# Substitutions in a helical minibinder against RutB

The binder covered a surface made of loops and short helical stretches on the peroxyureidoacrylate/ureidoacrylate amidohydrolase RutB from Actinomycetes. This surface offered exposed backbone, a cluster of basic side chains, and a largely nonpolar loop followed by an aspartate. All structures and binding effects described here came from computation, and none was measured.

Target sequence: MTTALIVVDVQNDFCTGFDEVTANVAAAVDRTREAGVEVIFVRFLGDVEHQRASWRRRNRLQGKRQKCVDGTQGADFSRVTPLPGEHVFTKLAQFDAFLSEGFEDHLRLRRIEHLAFAGLYTDVCVDSTARTGFQKGWHITLLTDCTASLCLPDELIHRYMARFYGARLLAHDDPAWLRLPDEEESWPAMSG

Starting binder, 64 residues: MSKERFSRIIAFAFKIMKKNVLFFIKLDKEGLEKEIKKVLKENGYNDLTEEEKQEIVDELWDRY

A model of the two together, with the target as the first chain:
């Protein structure tokens, strides 16, 4: 199989209010493991040392606390955790998993061609990673019941990703996301 | 209040804010506090203490 499930930032500091979504993420992870498809975890750390100047400026302007500080409960995975041998990639005060050390190299080493996204938030880290992945040549699927936007209406960001990244919009219980998109599939092919 | 109820109220508040994104995204913290307390009152969350309402506001502001 050339598909990987990418579980983005399902961590305690991000999860209050999204219990239904994170339960669906856990179900999607179980399904992925049962199918012998790779699951990859991505986490965020608000490491002050690695923050870029623009990131620090935005945080100062907003006056918000640091999230997912390494070593705190806020940074811990929520609802589902990686098993031994499953890969974890860390974003250091960044949205995009492609900026994390080793993520892209791992996808290429494993010959992954299709990224199915779950996690938080659809309109922030999920969007950023999916946009880069599309531009670099990966096929994109969004598991619409396994993600939640922070700010934008969910339907808006789902349609945006379908329109601009060719993202399939599938529920976690639809087995089609375990496989590459069909090249003859018409757009938009899936209910969202 | 229970963690479960707190999470449900946060979920509800995010739903309202996302439906009205252009209005809510412009607010500073004081503005968000005012508007969230109004939403809570208008939607039957009248049994919350001032401390509980402030916890909800603080969580939303921290995330949003």
């Amino acid at each position: 199989m050339t598909t990987a499930l990418i579980v983005v930032d399902v961590q305690n500091d991000f999860c209050t209010g999204f219990d239904e979504v994170t339960a669906n993420v856990a179900a999607a992870v179980d399904r992925t493991r049962e199918a012998g498809v790779e699951v990859i975890f991505v986490r965020f750390l608000g490491d002050v040392e690695h923050q870029r100047a623009s990131w620090r400026r935005r945080n100062r302007l907003q006056g918000k606390r640091q999230k997912c500080v390494d070593g705190t409960q806020g940074a811990d995975f929520s609802r589902v955790t990686p098993l031994p041998g499953e890969h974890v990639f860390t974003k250091l005060a960044q949205f995009d998993a492609f900026l994390s050390e080793g993520f892209e190299d791992h996808l290429r080493l494993r010959r992954i061609e299709h990224l199915a996204f779950a996690g938080l938030y659809t309109d922030v880290c999920v969007d950023s990673t999916a946009r880069t992945g599309f531009q670099k040549g990966w096929h994109i699927t969004l598991l619409t019941d396994c993600t939640a936007s922070l700010c934008l209406p969910d339907e808006l960001i789902h349609r945006y990703m379908a329109r601009f990244y060719g993202a399939r919009l599938l529920a976690h219980d639809d087995p089609a996301w375990l496989r590459l998109p069909d090249e003859e599939e018409s757009w938009p092919a899936m209910s969202g | 209040m229970s963690k479960e109820r707190f999470s449900r109220i946060i979920a509800f508040a995010f739903k309202i804010m996302k439906k009205n994104v252009l209005f809510f995204i412009k607010l500073d913290k004081e503005g968000l506090e005012k508007e969230i307390k109004k939403v809570l009152k208008e939607n039957g969350y009248n049994d919350l203490t001032e401390e509980e309402k402030q916890e909800i506001v603080d969580e939303l502001w921290d995330r949003y």

Helix 1 of the binder lay along target Thr16 to Asp19 and reached the loop from Ser149 to Pro153, which helix 2 also touched. Helix 4 and the binder's final residue met target Phe14, Thr16, Cys151, Tyr121 and the basic cluster of Lys64, Arg65 and Lys67. In each round, a script made substitutions in the best design so far, called the template, and the variant was compared with it.

## Round 1. Glu59Asp and Tyr64Arg

In short, Glu59Asp with Tyr64Arg likely left binding unchanged. In helix 4, Glu59 had only grazed target Thr16, whereas aspartate formed a salt bridge with target Lys67. At the binder's terminus, arginine lost the tyrosine's contact with target Cys151 but kept the backbone hydrogen bond to target Lys64. Gain and loss may have cancelled, and the starting design remained the template.

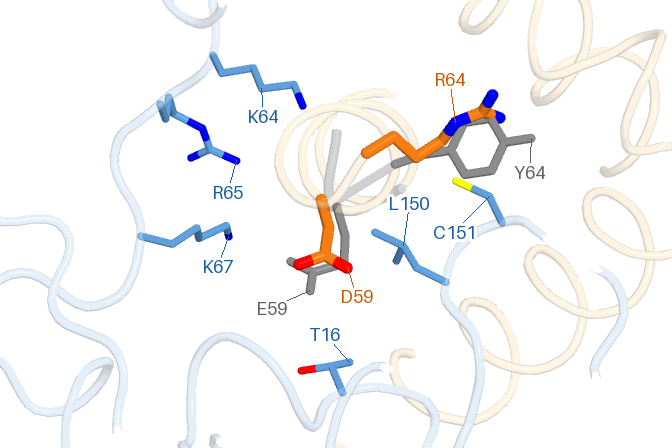
Glu59Asp and Tyr64Arg near target Thr16, Lys64, Lys67 and Cys151, with old side chains gray, new ones orange and target residues blue. Dashes in these pictures mark polar contacts in a single prediction; the text goes by what most predictions agree on, which may be fewer bonds.

## Round 2. Asp62Glu

The binder was altered by Asp62Glu, and its predicted grip stayed as it was. Asp62, in helix 4, had formed salt bridges with target Arg65 and Lys67. The longer glutamate instead rested against Lys64 and Arg65 and hydrogen-bonded to the Arg65 backbone, apparently a fair exchange. It was not retained.

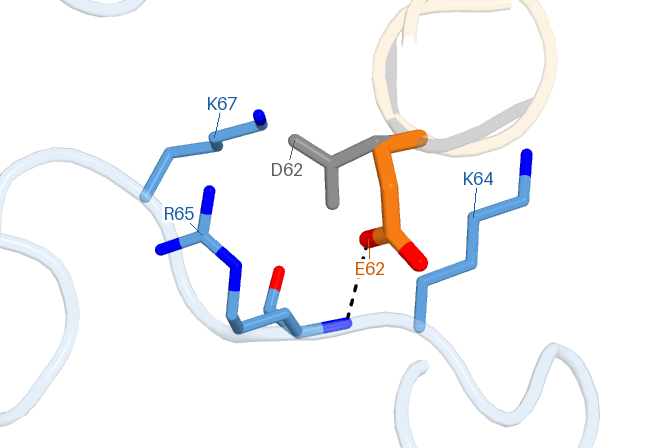
Asp62Glu beside target Lys64, Arg65 and Lys67.

## Round 3. Phe14Ile and Asp62Val

With Phe14Ile and Asp62Val, predicted binding deteriorated sharply. The binder's Phe14, in helix 1, had spanned target Phe18 and Leu150, but the smaller isoleucine reached only Phe18. Valine touched target Arg65 and Lys67 without pairing with their charges. Binder Arg63 also lost its hydrogen bond to target Tyr121 and lay near the like-charged Lys67. Either substitution could have been responsible, and both were dropped.

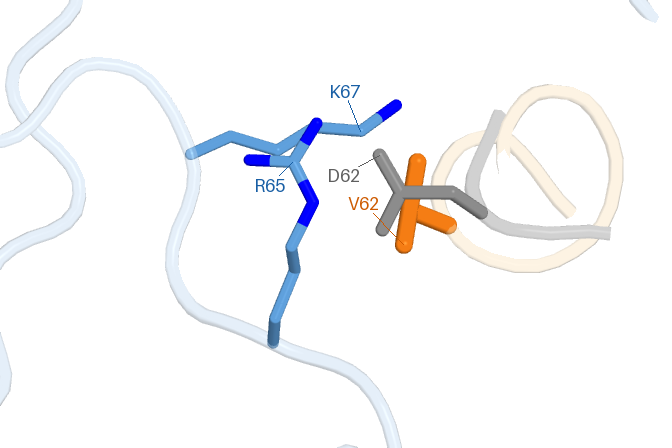
Asp62Val beside target Arg65 and Lys67.

## Round 4. Ala11Gly

The outcome of Ala11Gly was a predicted gain in binding. Ala11, in helix 1, had sat against target Gly17, which glycine scarcely reached. Removing the methyl group may have eased a tight approach to the target backbone, although no new contact accounted for the gain. This variant became the template.

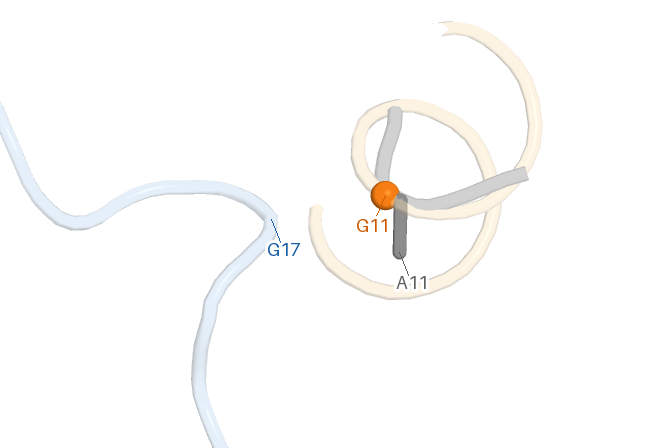
Ala11Gly opposite target Gly17.

## Round 5. Glu59Leu

The short version for Glu59Leu was that binding likely did not change. Leucine settled against target Thr16, which glutamate had only brushed. Meanwhile, binder Arg63 lost its side-chain packing with Thr16 and made new contacts with target Asp13 and Tyr121. Contacts seemed merely to be redistributed, and the template stood.

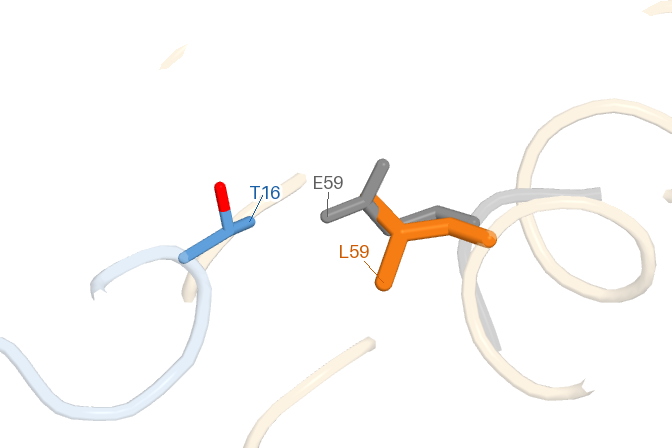
Glu59Leu next to target Thr16.

## Round 6. Lys18Pro

Lys18Pro was introduced into helix 1, and the predicted grip loosened greatly. Lys18 had lain along target Ser149 to Leu152, hydrogen-bonded to the backbone and side chain of Ser149, and formed a salt bridge with Asp154. Proline could not be placed reliably in the model. It lacks lysine's reach and charge and may also have distorted the helix, so the cause was ambiguous. Lysine was kept.

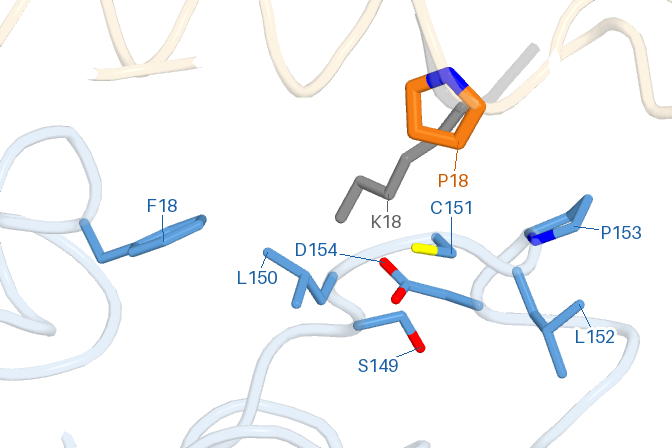
Lys18Pro by target Ser149 to Asp154.

## Round 7. Ile10Thr and Glu59Leu

For Ile10Thr with Glu59Leu, the prediction was that binding deteriorated severely. Ile10, in helix 1, had covered target Thr16 and Gly17, while the smaller, polar threonine met only Thr16. Leu59 again contacted Thr16, and binder Lys18 lost much of its packing along the target loop. Since Glu59Leu alone had been neutral, Ile10Thr was the likelier cause, perhaps by unseating helix 1. Neither was retained.

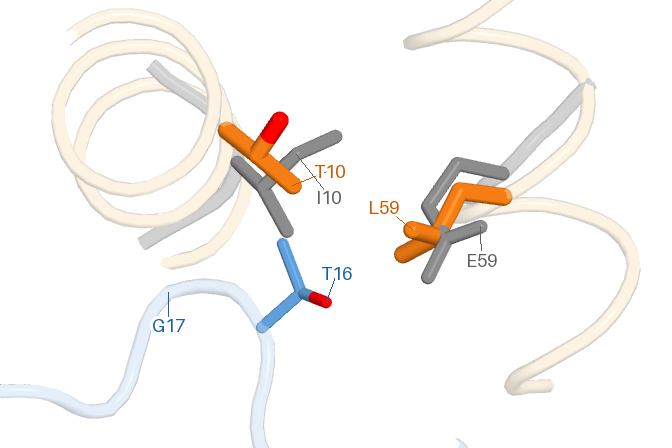
Ile10Thr and Glu59Leu near target Thr16 and Gly17.

## Round 8. Arg63Gln and Tyr64Trp

The outcome of Arg63Gln and Tyr64Trp was no real change in predicted binding. At position 63 in helix 4, glutamine gave up arginine's packing with target Phe14 but preserved the hydrogen bonds to Tyr121 and the backbone of Phe14 and Thr16. This suggested that the site did not require a positive charge. The larger tryptophan kept the tyrosine's contacts and added target Leu150. The template was unchanged.

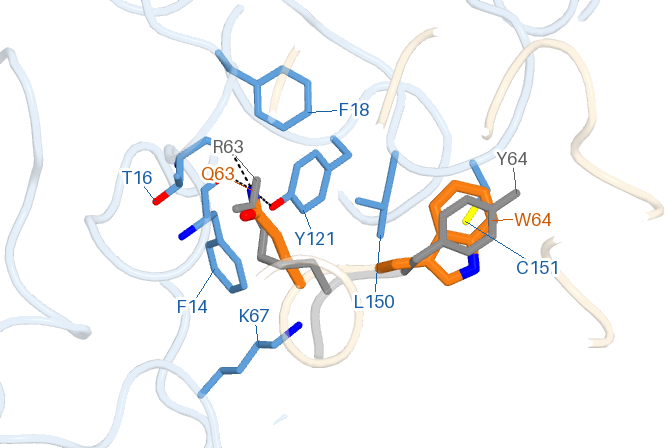
Arg63Gln and Tyr64Trp among target Phe14, Thr16, Tyr121, Leu150 and Cys151.

## Round 9. Lys18Val and Glu59Thr

In brief, Lys18Val with Glu59Thr likely made binding far worse. Valine touched target Leu152 and Pro153 but offered nothing polar to Ser149 or Asp154. Threonine, like glutamate, only skimmed target Thr16. Binder Phe6 lost contact with Thr16 while Phe23 and Phe24 met the target loop, suggesting a shifted binder. Losing lysine was the more plausible cause, and the pair was discarded.

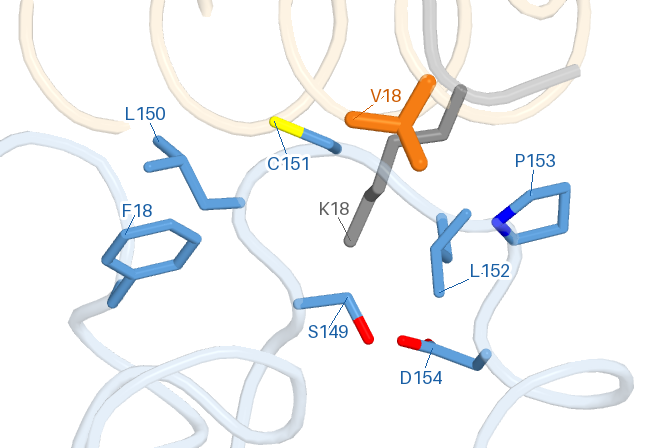
Lys18Val by target Ser149 to Asp154.

## Round 10. Ser7Leu and Arg63Trp

The binder was altered by Ser7Leu and Arg63Trp, and its modelled hold became much looser. Ser7, in helix 1, had hydrogen-bonded to target Asp19 and the Gly17 backbone, which a leucine side chain cannot do. Tryptophan put a rigid ring where arginine had reached the target backbone and Tyr121. Neither new residue took a dependable position, so their effects could not be separated. The template stood.

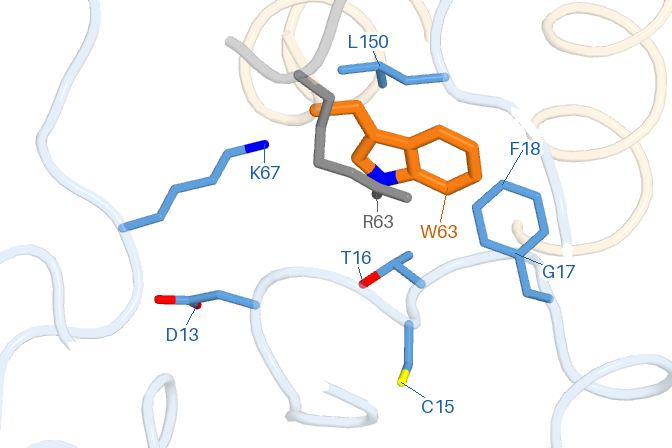
Arg63Trp near target Asp13, Thr16, Phe18 and Lys67.

## Round 11. Phe23Lys and Arg63Gln

The takeaway for Phe23Lys with Arg63Gln was that predicted binding improved. Position 23, in helix 2, made no lasting target contact with either residue. Gln63 lost arginine's packing, kept its hydrogen bonds and added a backbone hydrogen bond to target Lys67. Binder Trp61 engaged target Gln62 and binder Glu59 settled against Thr16, while Asp62 lost its salt bridge to Lys67.

A neutral amide may have suited the basic surroundings, and lysine may have suited a position away from the interface. However, Arg63Gln had brought no gain alongside Tyr64Trp, and neither substitution was tested alone. Both joined Ala11Gly in the template.

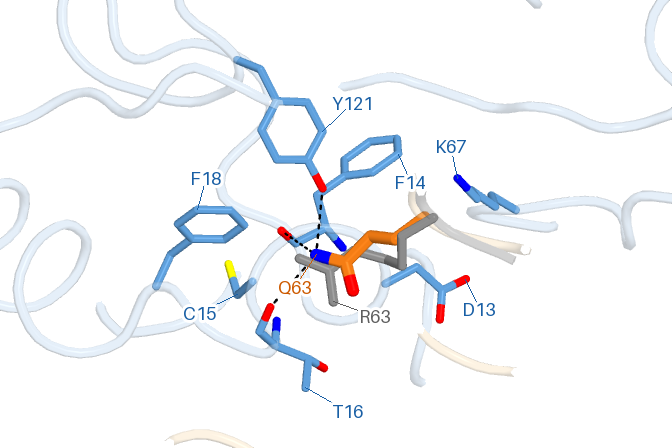
Arg63Gln among target Phe14, Thr16, Lys67 and Tyr121.

## Round 12. Lys18Leu and Tyr64Leu

The outcome of Lys18Leu and Tyr64Leu was a large predicted loss of binding. Leu18 retained contact with target Cys151 and Leu152 but none of lysine's polar interactions. Leu64 exchanged target Cys151 for Leu150, and binder Gln63 lost its hydrogen bond to target Phe14. Nonpolar contact seemed a poor replacement for lysine, though Leu64 may have contributed. Both were dropped.

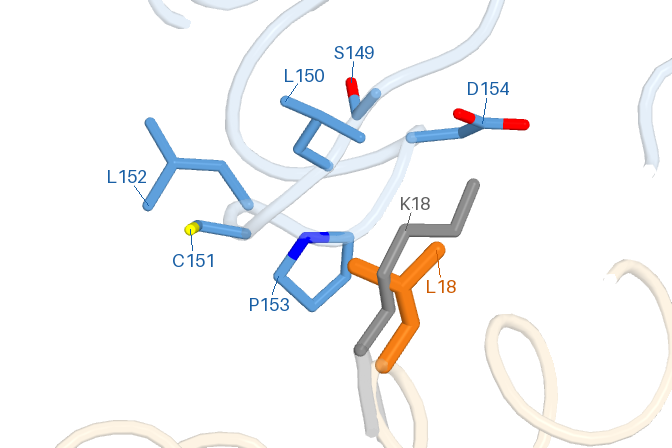
Lys18Leu by target Ser149 to Asp154.

## Round 13. Lys18Gln and Val21Gln

In short, Lys18Gln with Val21Gln likely made binding worse. Of lysine's contacts, Gln18 kept only the hydrogen bond to the target Ser149 backbone. In helix 2, Gln21 maintained valine's contact with target Pro153 and added Cys151. These interactions may have softened the loss, but apparently could not replace the salt bridge and packing. The template was kept.

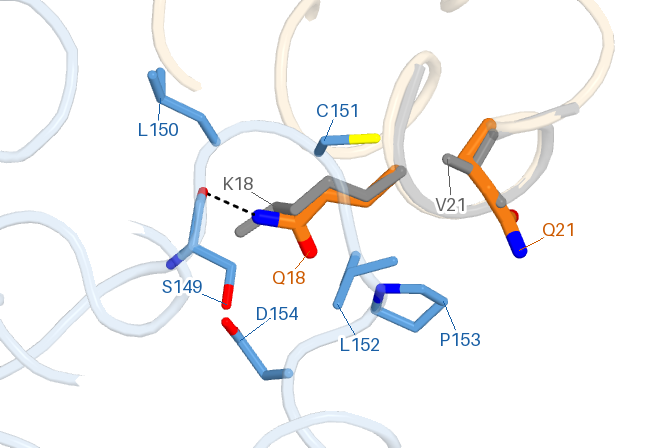
Lys18Gln and Val21Gln along target Ser149 to Asp154.

## Round 14. Asp62Tyr and Gln63Tyr

Asp62Tyr and Gln63Tyr were introduced together, and the predicted grip loosened. Tyr62 lay against target Lys64 and Arg65, without the aspartate's salt bridge or backbone hydrogen bond. Tyr63 touched target Lys67 and hydrogen-bonded to the Asp13 backbone, giving up glutamine's whole network. The rings probably fitted this polar patch less well, and neither was carried forward.

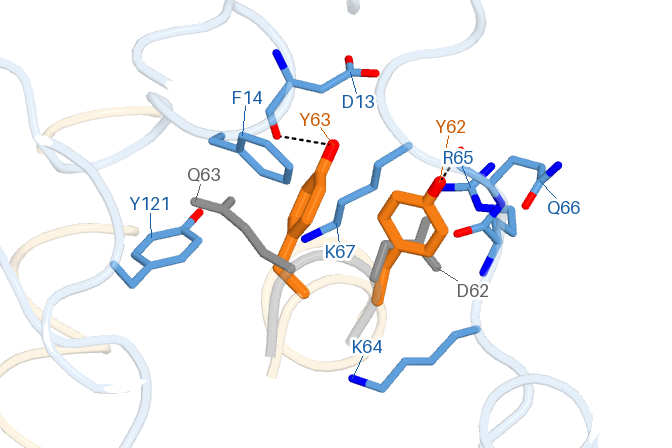
Asp62Tyr and Gln63Tyr near target Asp13, Lys64, Arg65 and Lys67.

## Round 15. Lys18Gly and Tyr64Arg

With Lys18Gly and Tyr64Arg, predicted binding deteriorated steeply. Lacking a side chain, glycine only grazed target Cys151 and Pro153. Arg64 preserved the tyrosine's contacts with target Lys64 and Cys151, and had appeared tolerable in round 1. The emptied lysine site was therefore the likelier cause, and the variant was set aside.

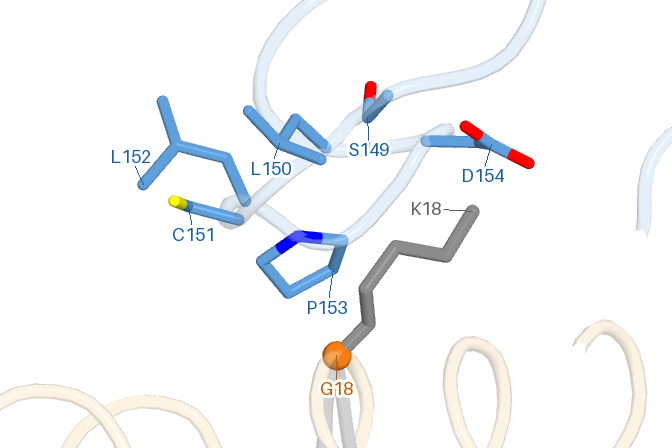
Lys18Gly by target Ser149 to Asp154.

## Round 16. Phe14Tyr

The outcome of Phe14Tyr was no real change in predicted binding. Tyrosine spanned target Phe18 and Leu150 as phenylalanine had, suggesting that the ring mattered and the hydroxyl added little. Binder Gln63 traded its hydrogen bonds to target Phe14 and Thr16 for one to the Asp13 backbone, and binder Glu59 paired with target Lys67. Phenylalanine was retained.

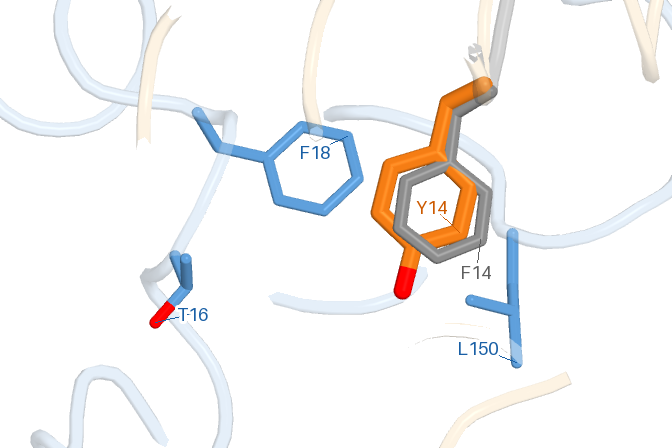
Phe14Tyr beside target Thr16, Phe18 and Leu150.

## Round 17. Lys18Ile and Gln63Met

The short version for Lys18Ile with Gln63Met was that binding was likely far worse. Isoleucine touched only target Cys151 and Pro153, while methionine rested against target Phe18 and lost all of glutamine's hydrogen bonds. Both sites thus traded polar for nonpolar contact, and either change could have been costly. The template stood.

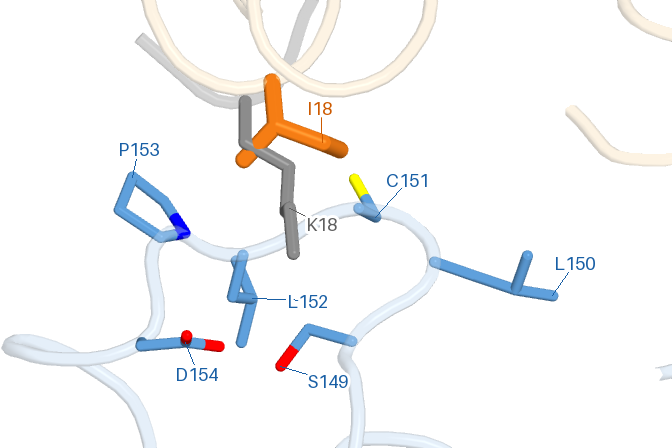
Lys18Ile by target Ser149 to Asp154.

## Round 18. Lys18Ile and Glu59Ser

The binder was altered by Lys18Ile and Glu59Ser, and its predicted grip weakened greatly. Isoleucine this time contacted target Ser149, Leu150, Cys151 and Pro153, but made no hydrogen bond or salt bridge. Serine hardly reached target Thr16, and binder Val21 lost Pro153. Given the earlier tolerance at position 59, the result suggested that even broad packing could not replace lysine's charged tip. Neither substitution was kept.

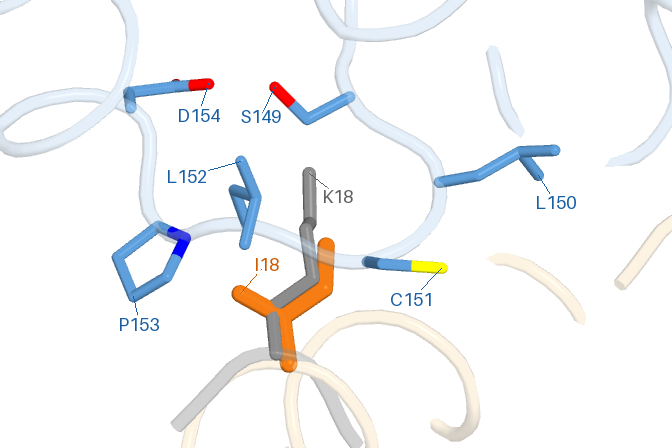
Lys18Ile alongside target Ser149, Leu150, Cys151, Pro153 and Asp154.

## The final design and the target's preferences

The best design came from round 11 and carried Ala11Gly, Phe23Lys and Arg63Gln. It was predicted to bind far better than the starting design, with a confidently modelled interface.

Final binder: MSKERFSRIIGFAFKIMKKNVLKFIKLDKEGLEKEIKKVLKENGYNDLTEEEKQEIVDELWDQY

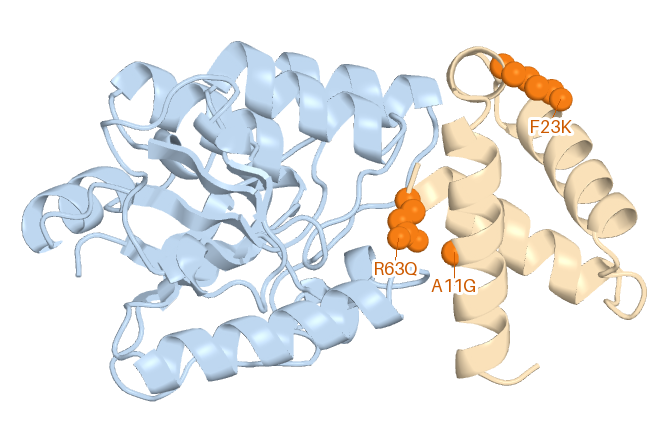
The final complex, with the target pale blue, the binder pale orange and side chains that differ from the start as orange spheres.

The predictions most consistently favored lysine at binder position 18, with its long chain along the target loop and its charged tip near Ser149 and Asp154. Every variant lacking it fared worse, although only proline was tested alone. Elsewhere in helix 1, they favored glycine at 11 opposite target Gly17 and, more tentatively, isoleucine at 10, a hydrogen-bonding serine at 7, and an aromatic ring at 14 across target Phe18 and Leu150.

In helix 4, they favored an acidic residue at 62 beside target Arg65, and a flexible hydrogen-bond donor at 63 reaching the target backbone and Tyr121. Glutamine filled that role in the best design, together with Lys23 away from the interface. Positions 59 and 64 appeared more permissive. The changes to avoid were replacing Lys18, shrinking the nonpolar side chains at 10 and 14, and putting nonpolar or aromatic residues at 7, 62 or 63, though most of this evidence came from paired substitutions.